# Shaping a Two-Helix Minibinder for the Ribonuclease VapC

The target was VapC from *Brevundimonas*, a ribonuclease of the toxin-antitoxin kind; the chain used may be one domain of it.

Target sequence: MTAVIDASVLAKWFVEEDDTAAARRLQKLKLFAPDLLIVETTNVLWKKVRLGGFDSAFLAPAVRVMRHANLTLIDSLTLADRAVEIAVRLNHAVYDCYYLALAEQRNAPMVSADDRLGRKLAAAPGVTPAKIVGLAAFVADLSENHND

The binder covered a mostly greasy surface on VapC. W13, F14, A57, F58, P61 and V65 formed its nonpolar center, and H68 and A69 lay toward one edge. Around them sat the polar Q27, the positively charged R24 and R64, and a loop, G52 to D55, with exposed backbone and one acid.

The binder was a 63-residue minibinder with two helices. Helix 1 supplied most of the contacts, L38 sat in the connecting loop, and helix 2 lay over A57 to H68.

Starting design: MARRDRDDRDRDRRRRRERFRQQLRGLARLFASIAPNLDDDEADEFARELARLRRLYERLARD

The two are predicted to dock like this:
Amino acid sequence: MTAVIDASVLAKWFVEEDDTAAARRLQKLKLFAPDLLIVETTNVLWKKVRLGGFDSAFLAPAVRVMRHANLTLIDSLTLADRAVEIAVRLNHAVYDCYYLALAEQRNAPMVSADDRLGRKLAAAPGVTPAKIVGLAAFVADLSENHND
Amino acid sequence: MARRDRDDRDRDRRRRRERFRQQLRGLARLFASIAPNLDDDEADEFARELARLRRLYERLARD
């Protein structure tokens, strides 16, 4: 099974939250993301350092883990034209639309722990065939589908 | 007021130590999961990094 993940999911590998165990189960899948994922996730962790929720001593080790994870990073430049088309139609931040463009290209779901983009897609049918799934729902489906 | 300030500092210190401990444990699990992707030199680098972080935790725990 293949999925595209975003920074809201990947950051949970490093910050202990209620859904960290679910996010870590994705490590067993074939994961894809635009290469900007590493930049975005590092920035999420840096913001948590600024707010006191993540110790800075773990930033470099986190980047090292991300470089060695079972995660295929796609050159974001190859996604840019399609990401812009989606962003204009959704009136949404362009960097999030890179994930949708990749999900569309790979015919795979985008898995996110942030429901804002999913709500925009639901309100704008026909912008992209890509689907976005919440982290909890995606992990629940993994357990049911693998019981056969 | 002065007692409240001391209690706040003690509470903040305990939270930092526990967060550090949780992050260290999580990193060790992540290292184990990526270990098949690492060559010997990379594994040694991660092992040294974990050891360094463990020493930092021990210093925080003594305070």
């Amino acid at each position: 099974m293949t999925a595209v993940i975003d920074a809201s999911v990947l950051a949970k590998w490093f910050v202990e939250e209620d859904d960290t165990a679910a996010a870590r189960r994705l490590q067993k899948l074939k994961l894809f993301a635009p290469d900007l994922l590493i930049v975005e996730t590092t920035n999420v962790l840096w913001k948590k350092v600024r707010l006191g929720g993540f110790d800075s001593a773990f930033l470099a080790p986190a980047v090292r883990v991300m470089r060695h994870a079972n995660l295929t990073l796609i050159d974001s430049l190859t996604l840019a034209d399609r990401a812009v088309e989606i962003a204009v139609r959704l009136n949404h931040a362009v960097y999030d639309c890179y994930y949708l463009a990749l999900a569309e290209q790979r015919n795979a779901p985008m898995v996110s722990a942030d429901d804002r983009l999913g709500r925009k897609l639901a309100a704008a049918p026909g912008v992209t065939p890509a689907k976005i799934v919440g982290l909890a729902a995606f992990v629940a489906d993994l357990s049911e589908n693998h019981n056969d | 007021m002065a007692r409240r300030d001391r209690d706040d500092r003690d509470r903040d210190r305990r939270r930092r130590r526990e967060r550090f401990r949780q992050q260290l444990r999580g990193l060790a699990r992540l290292f184990a999961s990526i270990a098949p992707n690492l060559d010997d030199d990379e594994a040694d680098e991660f092992a040294r990094e974990l050891a360094r972080l463990r020493r930092l935790y021990e210093r925080l725990a003594r305070d």

All structures and outcomes here were computed by a model that scored the interface; nothing was measured. Each mutant was built from the working design, meaning the best one so far, and replaced it only if it was predicted to be better.

## Mutant 1: N37V, L38M, F46M, E49K

On helix 1, N37 hydrogen-bonded to the target's backbone at H68. L38 packed against H68, F46 covered R64, V65 and H68, and E49 rested on P61. The four changes together were predicted to be badly damaging, so the working design stayed as it was. The model found no pose it could trust, so no new contacts can be read. One likely contributor is E49K, which put a positive charge near the target's R64.

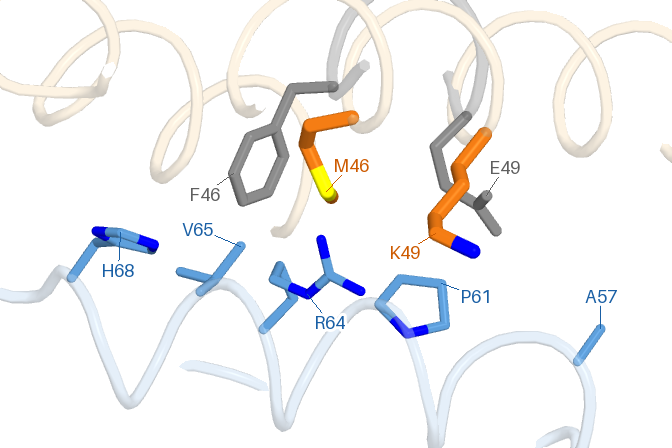
Close-up of F46M and E49K near the target's A57, P61, R64, V65 and H68, with old side chains gray, new ones orange and target residues blue. Dashes in these pictures mark polar contacts in a single prediction; only those that persist from model to model count as bonds in the text.

## Mutant 2: L24I, G26Y, L38N, L53I

L24 packed on F58, G26 made only slight contact with E16 and R24, L38 packed on H68, and L53 covered A57 and F58. This mutant came out far behind in the prediction and was dropped. Y26 gained contacts with W13, T20 and R24 and a hydrogen bond to W13's backbone, but N38 lost H68, I53 moved to P61, and R16 and R19 lost their contacts with the 52–55 loop. Tyrosine is far larger than glycine, and its bulk may have disturbed the neighboring contacts.

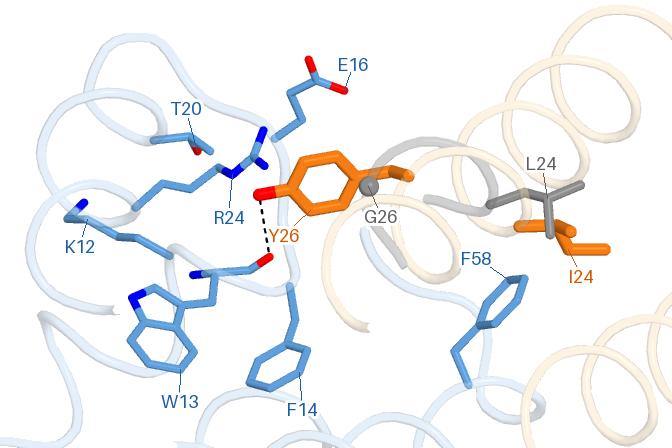
Close-up of G26Y and L24I near the target's K12, W13, F14, E16, T20, R24 and F58.

## Mutant 3: R29G, L30F

R29 sat close to the target's R24, a pairing of like charges. L30 packed into W13, F14 and V65. The pair was predicted to bind more weakly, a plain loss, and was not kept. G29 touched nothing steadily, while F30 held the old contacts and added A69. N37 lost its hydrogen bond at H68. Phenylalanine may simply be too bulky for a place that leucine filled, though R29G could share the blame.

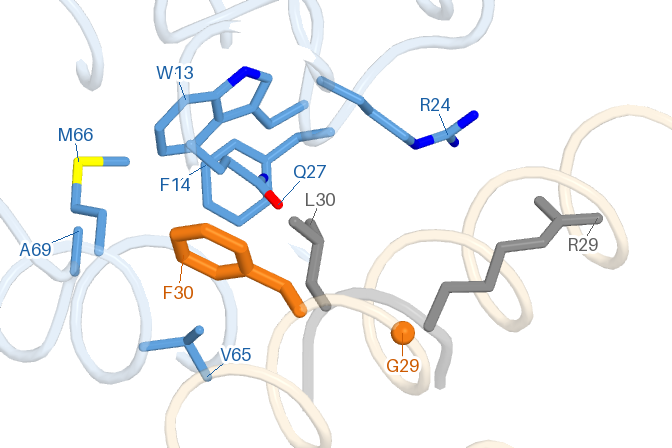
Close-up of L30F and R29G near the target's W13, F14, R24, Q27, V65, M66 and A69.

## Mutant 4: Q23N, L30Y, I34V, N37L

Q23 packed on F54 and F58 and hydrogen-bonded to D55's backbone. L30 filled the W13, F14 and V65 site, I34 covered V65 and H68, and N37 bonded to H68's backbone. The prediction showed a plain loss, and the working design held. N23 and Y30 kept their predecessors' contacts. V34, however, only grazed A69, and L37 swapped its hydrogen bond for packing on N70. Valine's shorter side chain may have given up useful greasy contact at position 34.

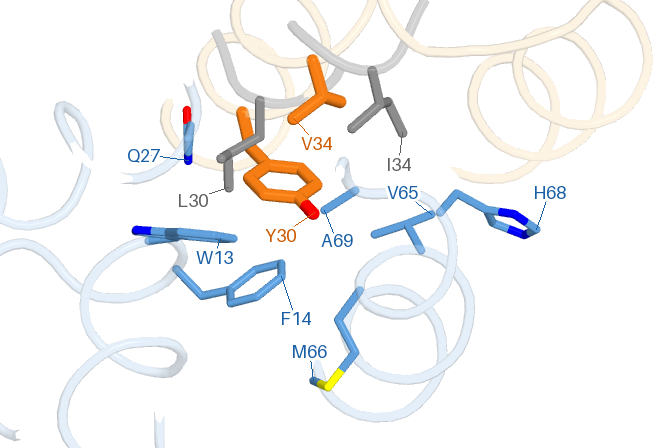
Close-up of L30Y and I34V near the target's W13, F14, Q27, V65, M66, H68 and A69.

## Mutant 5: F46I, E49D

Both changes were on helix 2, where F46 covered R64, V65 and H68 and E49 packed on P61. This mutant was predicted to be advantageous, a plain gain, and became the working design. I46 kept only V65, but D49 touched P61 and R64 and formed a salt bridge with R64. L27 also gained F14 and V65, while R16, S33 and N37 lost their polar contacts. An acid facing the positive R64 is a sensible source of the gain, but F46I was never tested apart from it.

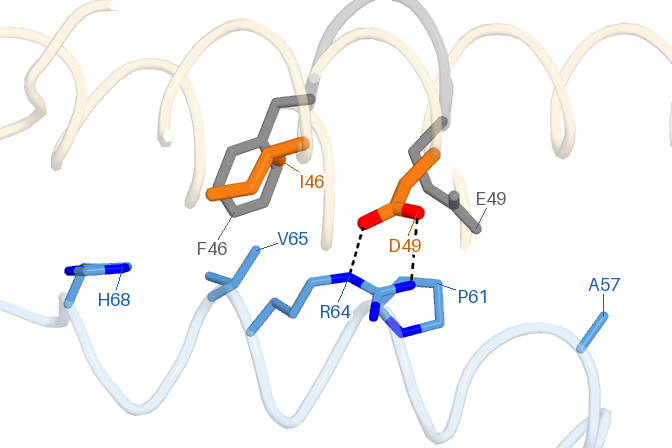
Close-up of F46I and E49D near the target's A57, P61, R64, V65 and H68.

## Mutant 6: R29Y, E42Y, D49F, L53Y

R29 now packed on R24 despite the like charges, E42 packed on H68, D49 held its salt bridge with R64, and L53 covered A57, F58 and P61. Putting an aromatic ring at all four positions was predicted to be severely damaging, and the working design was unchanged. No trustworthy pose emerged. D49F removed the charge that paired with R64, which probably hurt.

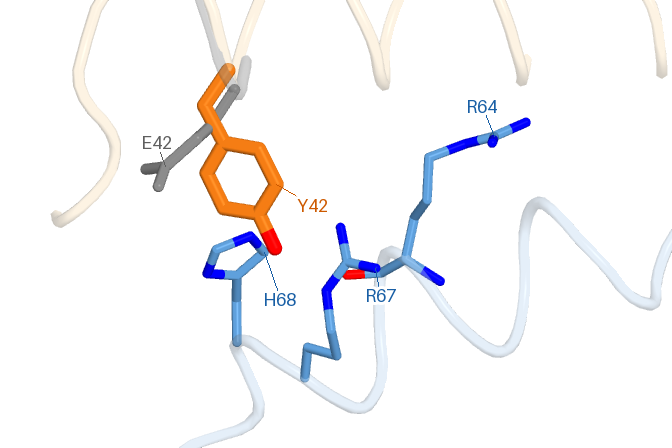
E42Y near the target's R64, R67 and H68, with the variant laid onto the earlier design's pose.

## Mutant 7: F20V, Q23A, R29F, L38M

F20 packed on D55 and F58, and Q23 packed on F54 and F58 while bonding to D55's backbone. R29 lay on R24 and L38 on H68. A large predicted loss followed, so these changes were set aside. V20, F29 and M38 kept their predecessors' packing, and R16 and R25 even formed salt bridges with D55 and E16. A23 kept only F58. Alanine cannot replace glutamine's side-chain hydrogen bond, which may explain part of the drop.

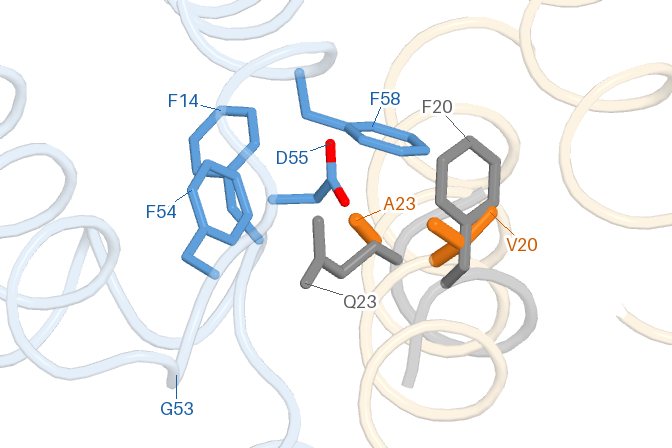
Close-up of Q23A and F20V near the target's F14, G53, F54, D55 and F58.

## Mutant 8: Q23E, L24Y, E45K, L53A

Q23 served the F54 to F58 stretch as before, L24 packed on F58, and L53 covered A57, F58 and P61. E45, on helix 2, made a salt bridge with R64. The mutant was predicted to bind far more weakly, and the working design remained. Again the model gave no reliable pose. E45K replaced an attraction to R64 with a likely repulsion, although three other changes came with it.

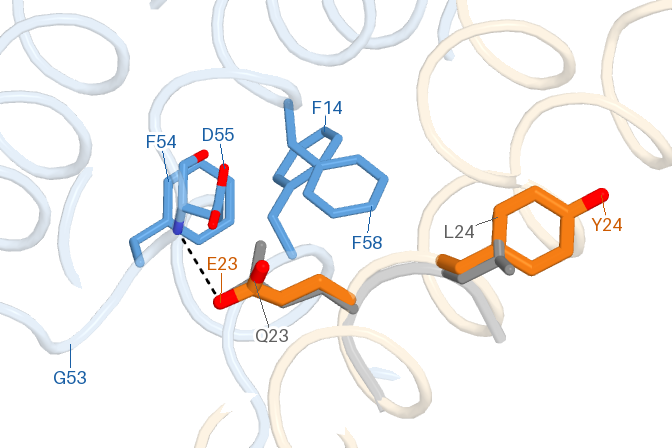
Close-up of Q23E and L24Y near the target's F14, G53, F54, D55 and F58.

## Mutant 9: L30M, L53A

L30 filled the W13, F14 and V65 site, and L53 covered A57, F58 and P61. Small as the pair looks, it fell far behind in the prediction and was discarded. M30 touched the same three residues as leucine had, whereas A53 reached only F58, and L27 lost F14. The lost greasy contact at position 53 is the more visible cause, but the two changes were not separated.

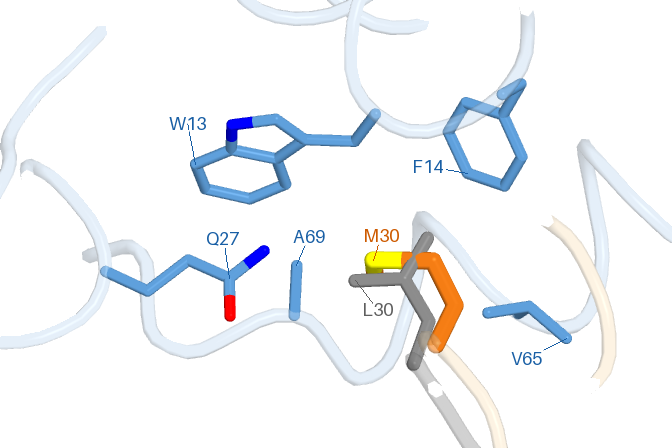
Close-up of L30M near the target's W13, F14, Q27, V65 and A69.

## Mutant 10: R19E, L27K, L30W, L53M

R19 hydrogen-bonded to G52's backbone and packed on G53. L27 was buried against F14, P61 and V65, with L30 and L53 in their usual greasy contacts. The predicted effect was strongly damaging, and the working design carried on. No confident pose was found. L27K placed a charge against a nonpolar surface, which is usually costly.

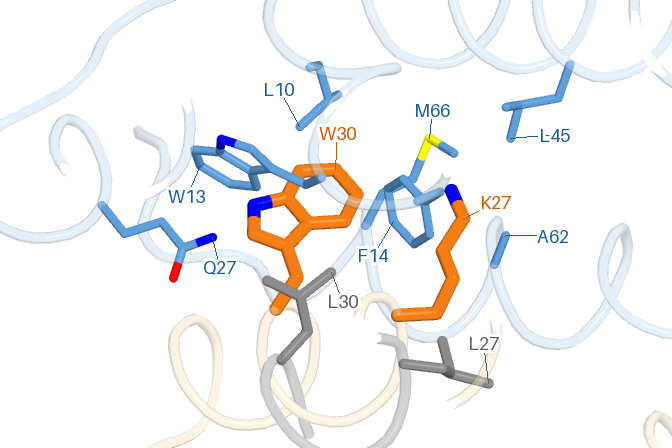
L30W and L27K near the target's L10, W13, F14, Q27, L45, A62 and M66, with the variant laid onto the earlier design's pose.

## Mutant 11: Q23H, R29D

Q23 packed on F54 and F58 and bonded to D55's backbone, and R29 lay against R24. This pair was predicted to be tolerated, with essentially no change, so the working design was kept. H23 added V15 and E16 and moved its hydrogen bond to E16's backbone, while D29 hardly reached R24. That weak contact may be why reversing the charge brought no visible benefit.

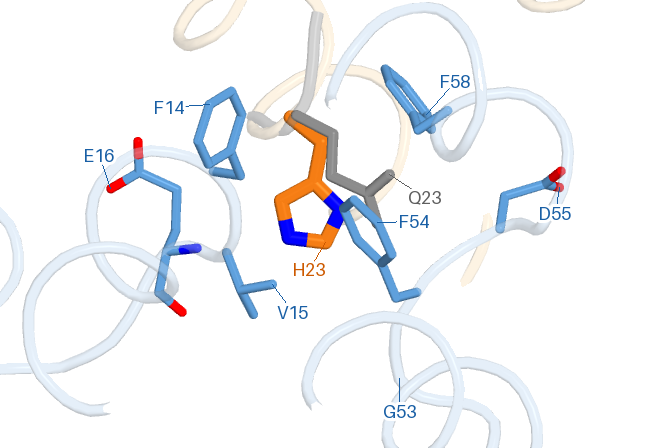
Close-up of Q23H near the target's F14, V15, E16, G53, F54, D55 and F58.

## Mutant 12: R19V, Q23N, G26A, L30I

R19 bonded to G52's backbone and packed on G53, Q23 held F54, F58 and D55's backbone, G26 grazed W13, and L30 filled the W13, F14 and V65 site. The four changes came out plainly ahead in the prediction and became the working design. V19 packed on G53 and F54, A26 reached F14, and N23 and I30 kept the old contacts. S33 regained its bond to Q27, though E45 lost its salt bridge. Extra nonpolar contact with F14 and F54 may account for the gain, but no single change can be credited.

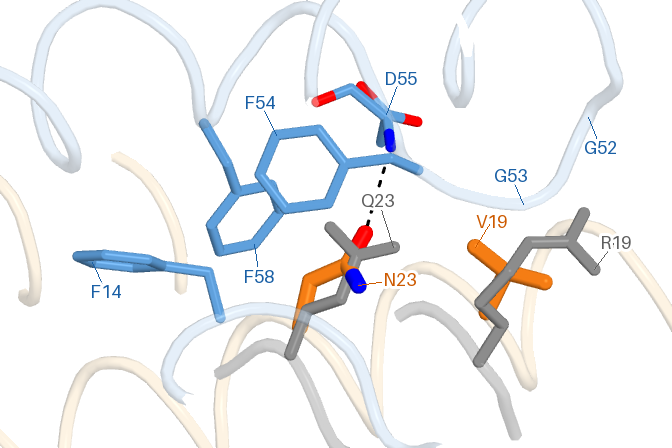
Close-up of Q23N and R19V near the target's F14, G52, G53, F54, D55 and F58.

## Mutant 13: S33V, E42Q

S33 hydrogen-bonded to Q27, and E42 packed on H68. The prediction barely moved, and the working design stayed. V33 packed on Q27 instead of bonding to it, and Q42 still covered H68. Packing may have made up for the lost hydrogen bond.

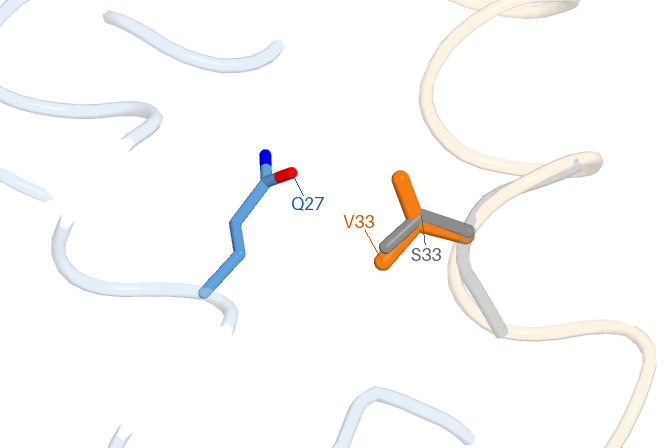
Close-up of S33V near the target's Q27.

## Mutant 14: N23R, I30V, N37S, L38V

N23 packed on F54 and F58 and bonded to D55's backbone, I30 filled the W13, F14 and V65 site, and L38 packed on H68. N37 no longer had a steady contact. A large loss was predicted, and the changes were abandoned. R23 added V15 and bonded to G53's backbone, V30 and V38 kept their packing, and E45 recovered its salt bridge. But V19 lost G53 and F54, and L27 lost F58. Those greasy losses fit the result, though which change caused them is unclear.

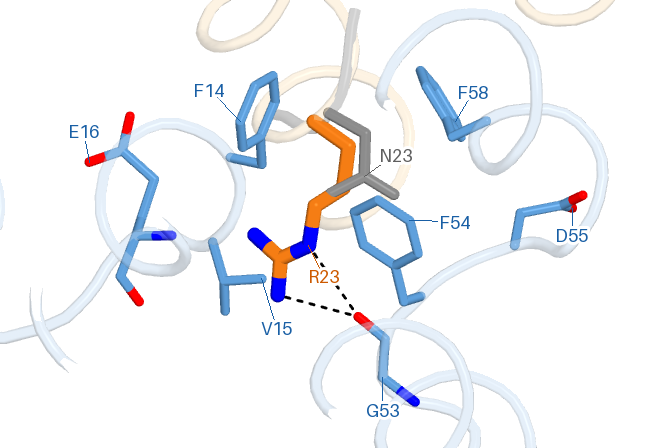
Close-up of N23R near the target's F14, V15, E16, G53, F54, D55 and F58.

## Mutant 15: L24F, L27M, I34R, R52Y

L24 packed on F58, L27 on F14, F58, P61 and V65, and I34 on H68, while R52 sat near the like-charged R64. This mutant was predicted to bind more weakly, a plain loss, and was not adopted. F24 and M27 kept their contacts, M27 adding A62. R34 bonded to H68's backbone and packed on A69 and N70, and Y52 touched nothing steadily. S33 lost Q27, but E42 and E45 gained hydrogen bonds to H68. On balance, the contacts do not explain the loss.

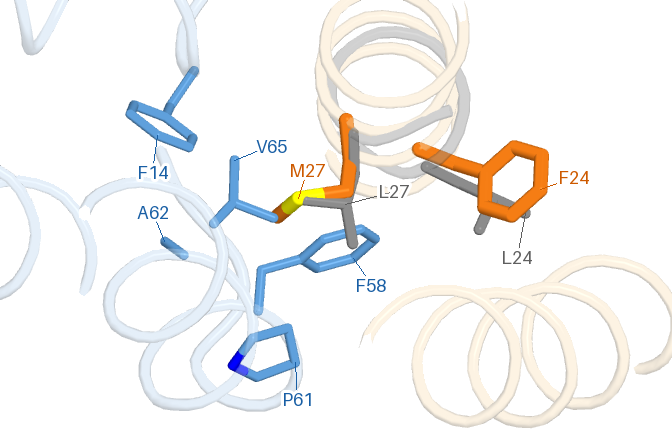
Close-up of L27M and L24F near the target's F14, F58, P61, A62 and V65.

## Mutant 16: I34Q, E42Q

I34 and E42 both packed on H68. The swap was predicted to be neutral, so the working design was retained. Q34 moved to A69 and bonded to N70's backbone, while Q42 kept H68 and added a hydrogen bond to it. New polar contacts probably offset the lost greasy one.

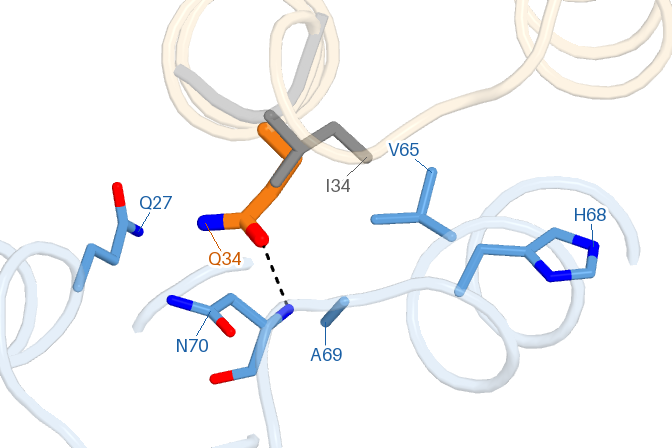
Close-up of I34Q near the target's Q27, V65, H68, A69 and N70.

## The best design

The best design overall was the one set by mutant 12. It carried R19V, Q23N, G26A, L30I, F46I and E49D, and was predicted to be far better than the start.

Final design: MARRDRDDRDRDRRRRREVFRQNLRALARIFASIAPNLDDDEADEIARDLARLRRLYERLARD

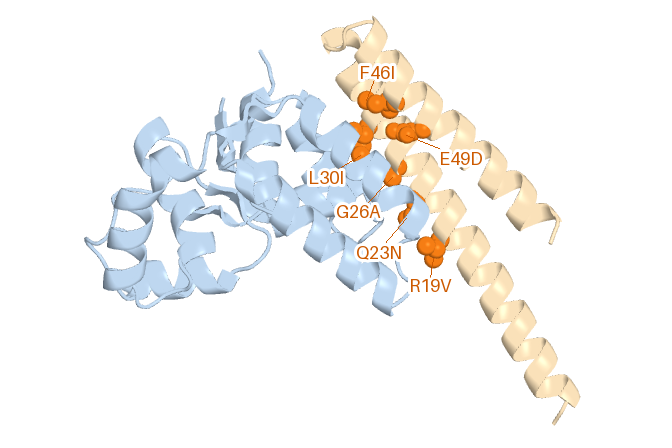
The whole final complex, with the target pale blue, the binder pale orange and the side chains that differ from the start as orange spheres.

## What this target wants from a binder

The predictions favor a greasy core. Positions 24, 27, 30 and 53 face F14, F58, P61, V65 and their neighbors, and call for medium-sized aliphatic side chains. Position 30 accepted isoleucine in the best design, while mutants with phenylalanine, tyrosine, tryptophan, methionine or valine there all lost, always alongside other changes. Every mutant that altered L53 lost heavily, so leucine is the safe choice. L38 has a similar record.

Position 23 favors a neutral polar side chain that can reach the 52–55 loop's backbone: asparagine is in the best design, and histidine was tolerated. Near it, small nonpolar residues at 19 and 26 appear to suit F54 and F14.

On helix 2, acids suit the surface near R64, most clearly aspartate at 49. Lysine at 45 or 49 appeared only in mutants with large predicted losses and is best avoided.

The edge is more forgiving. Valine at 33, and glutamine at 42 or at 34, cost little in the predictions. Effort is better spent on protecting the greasy center and the acids facing R64.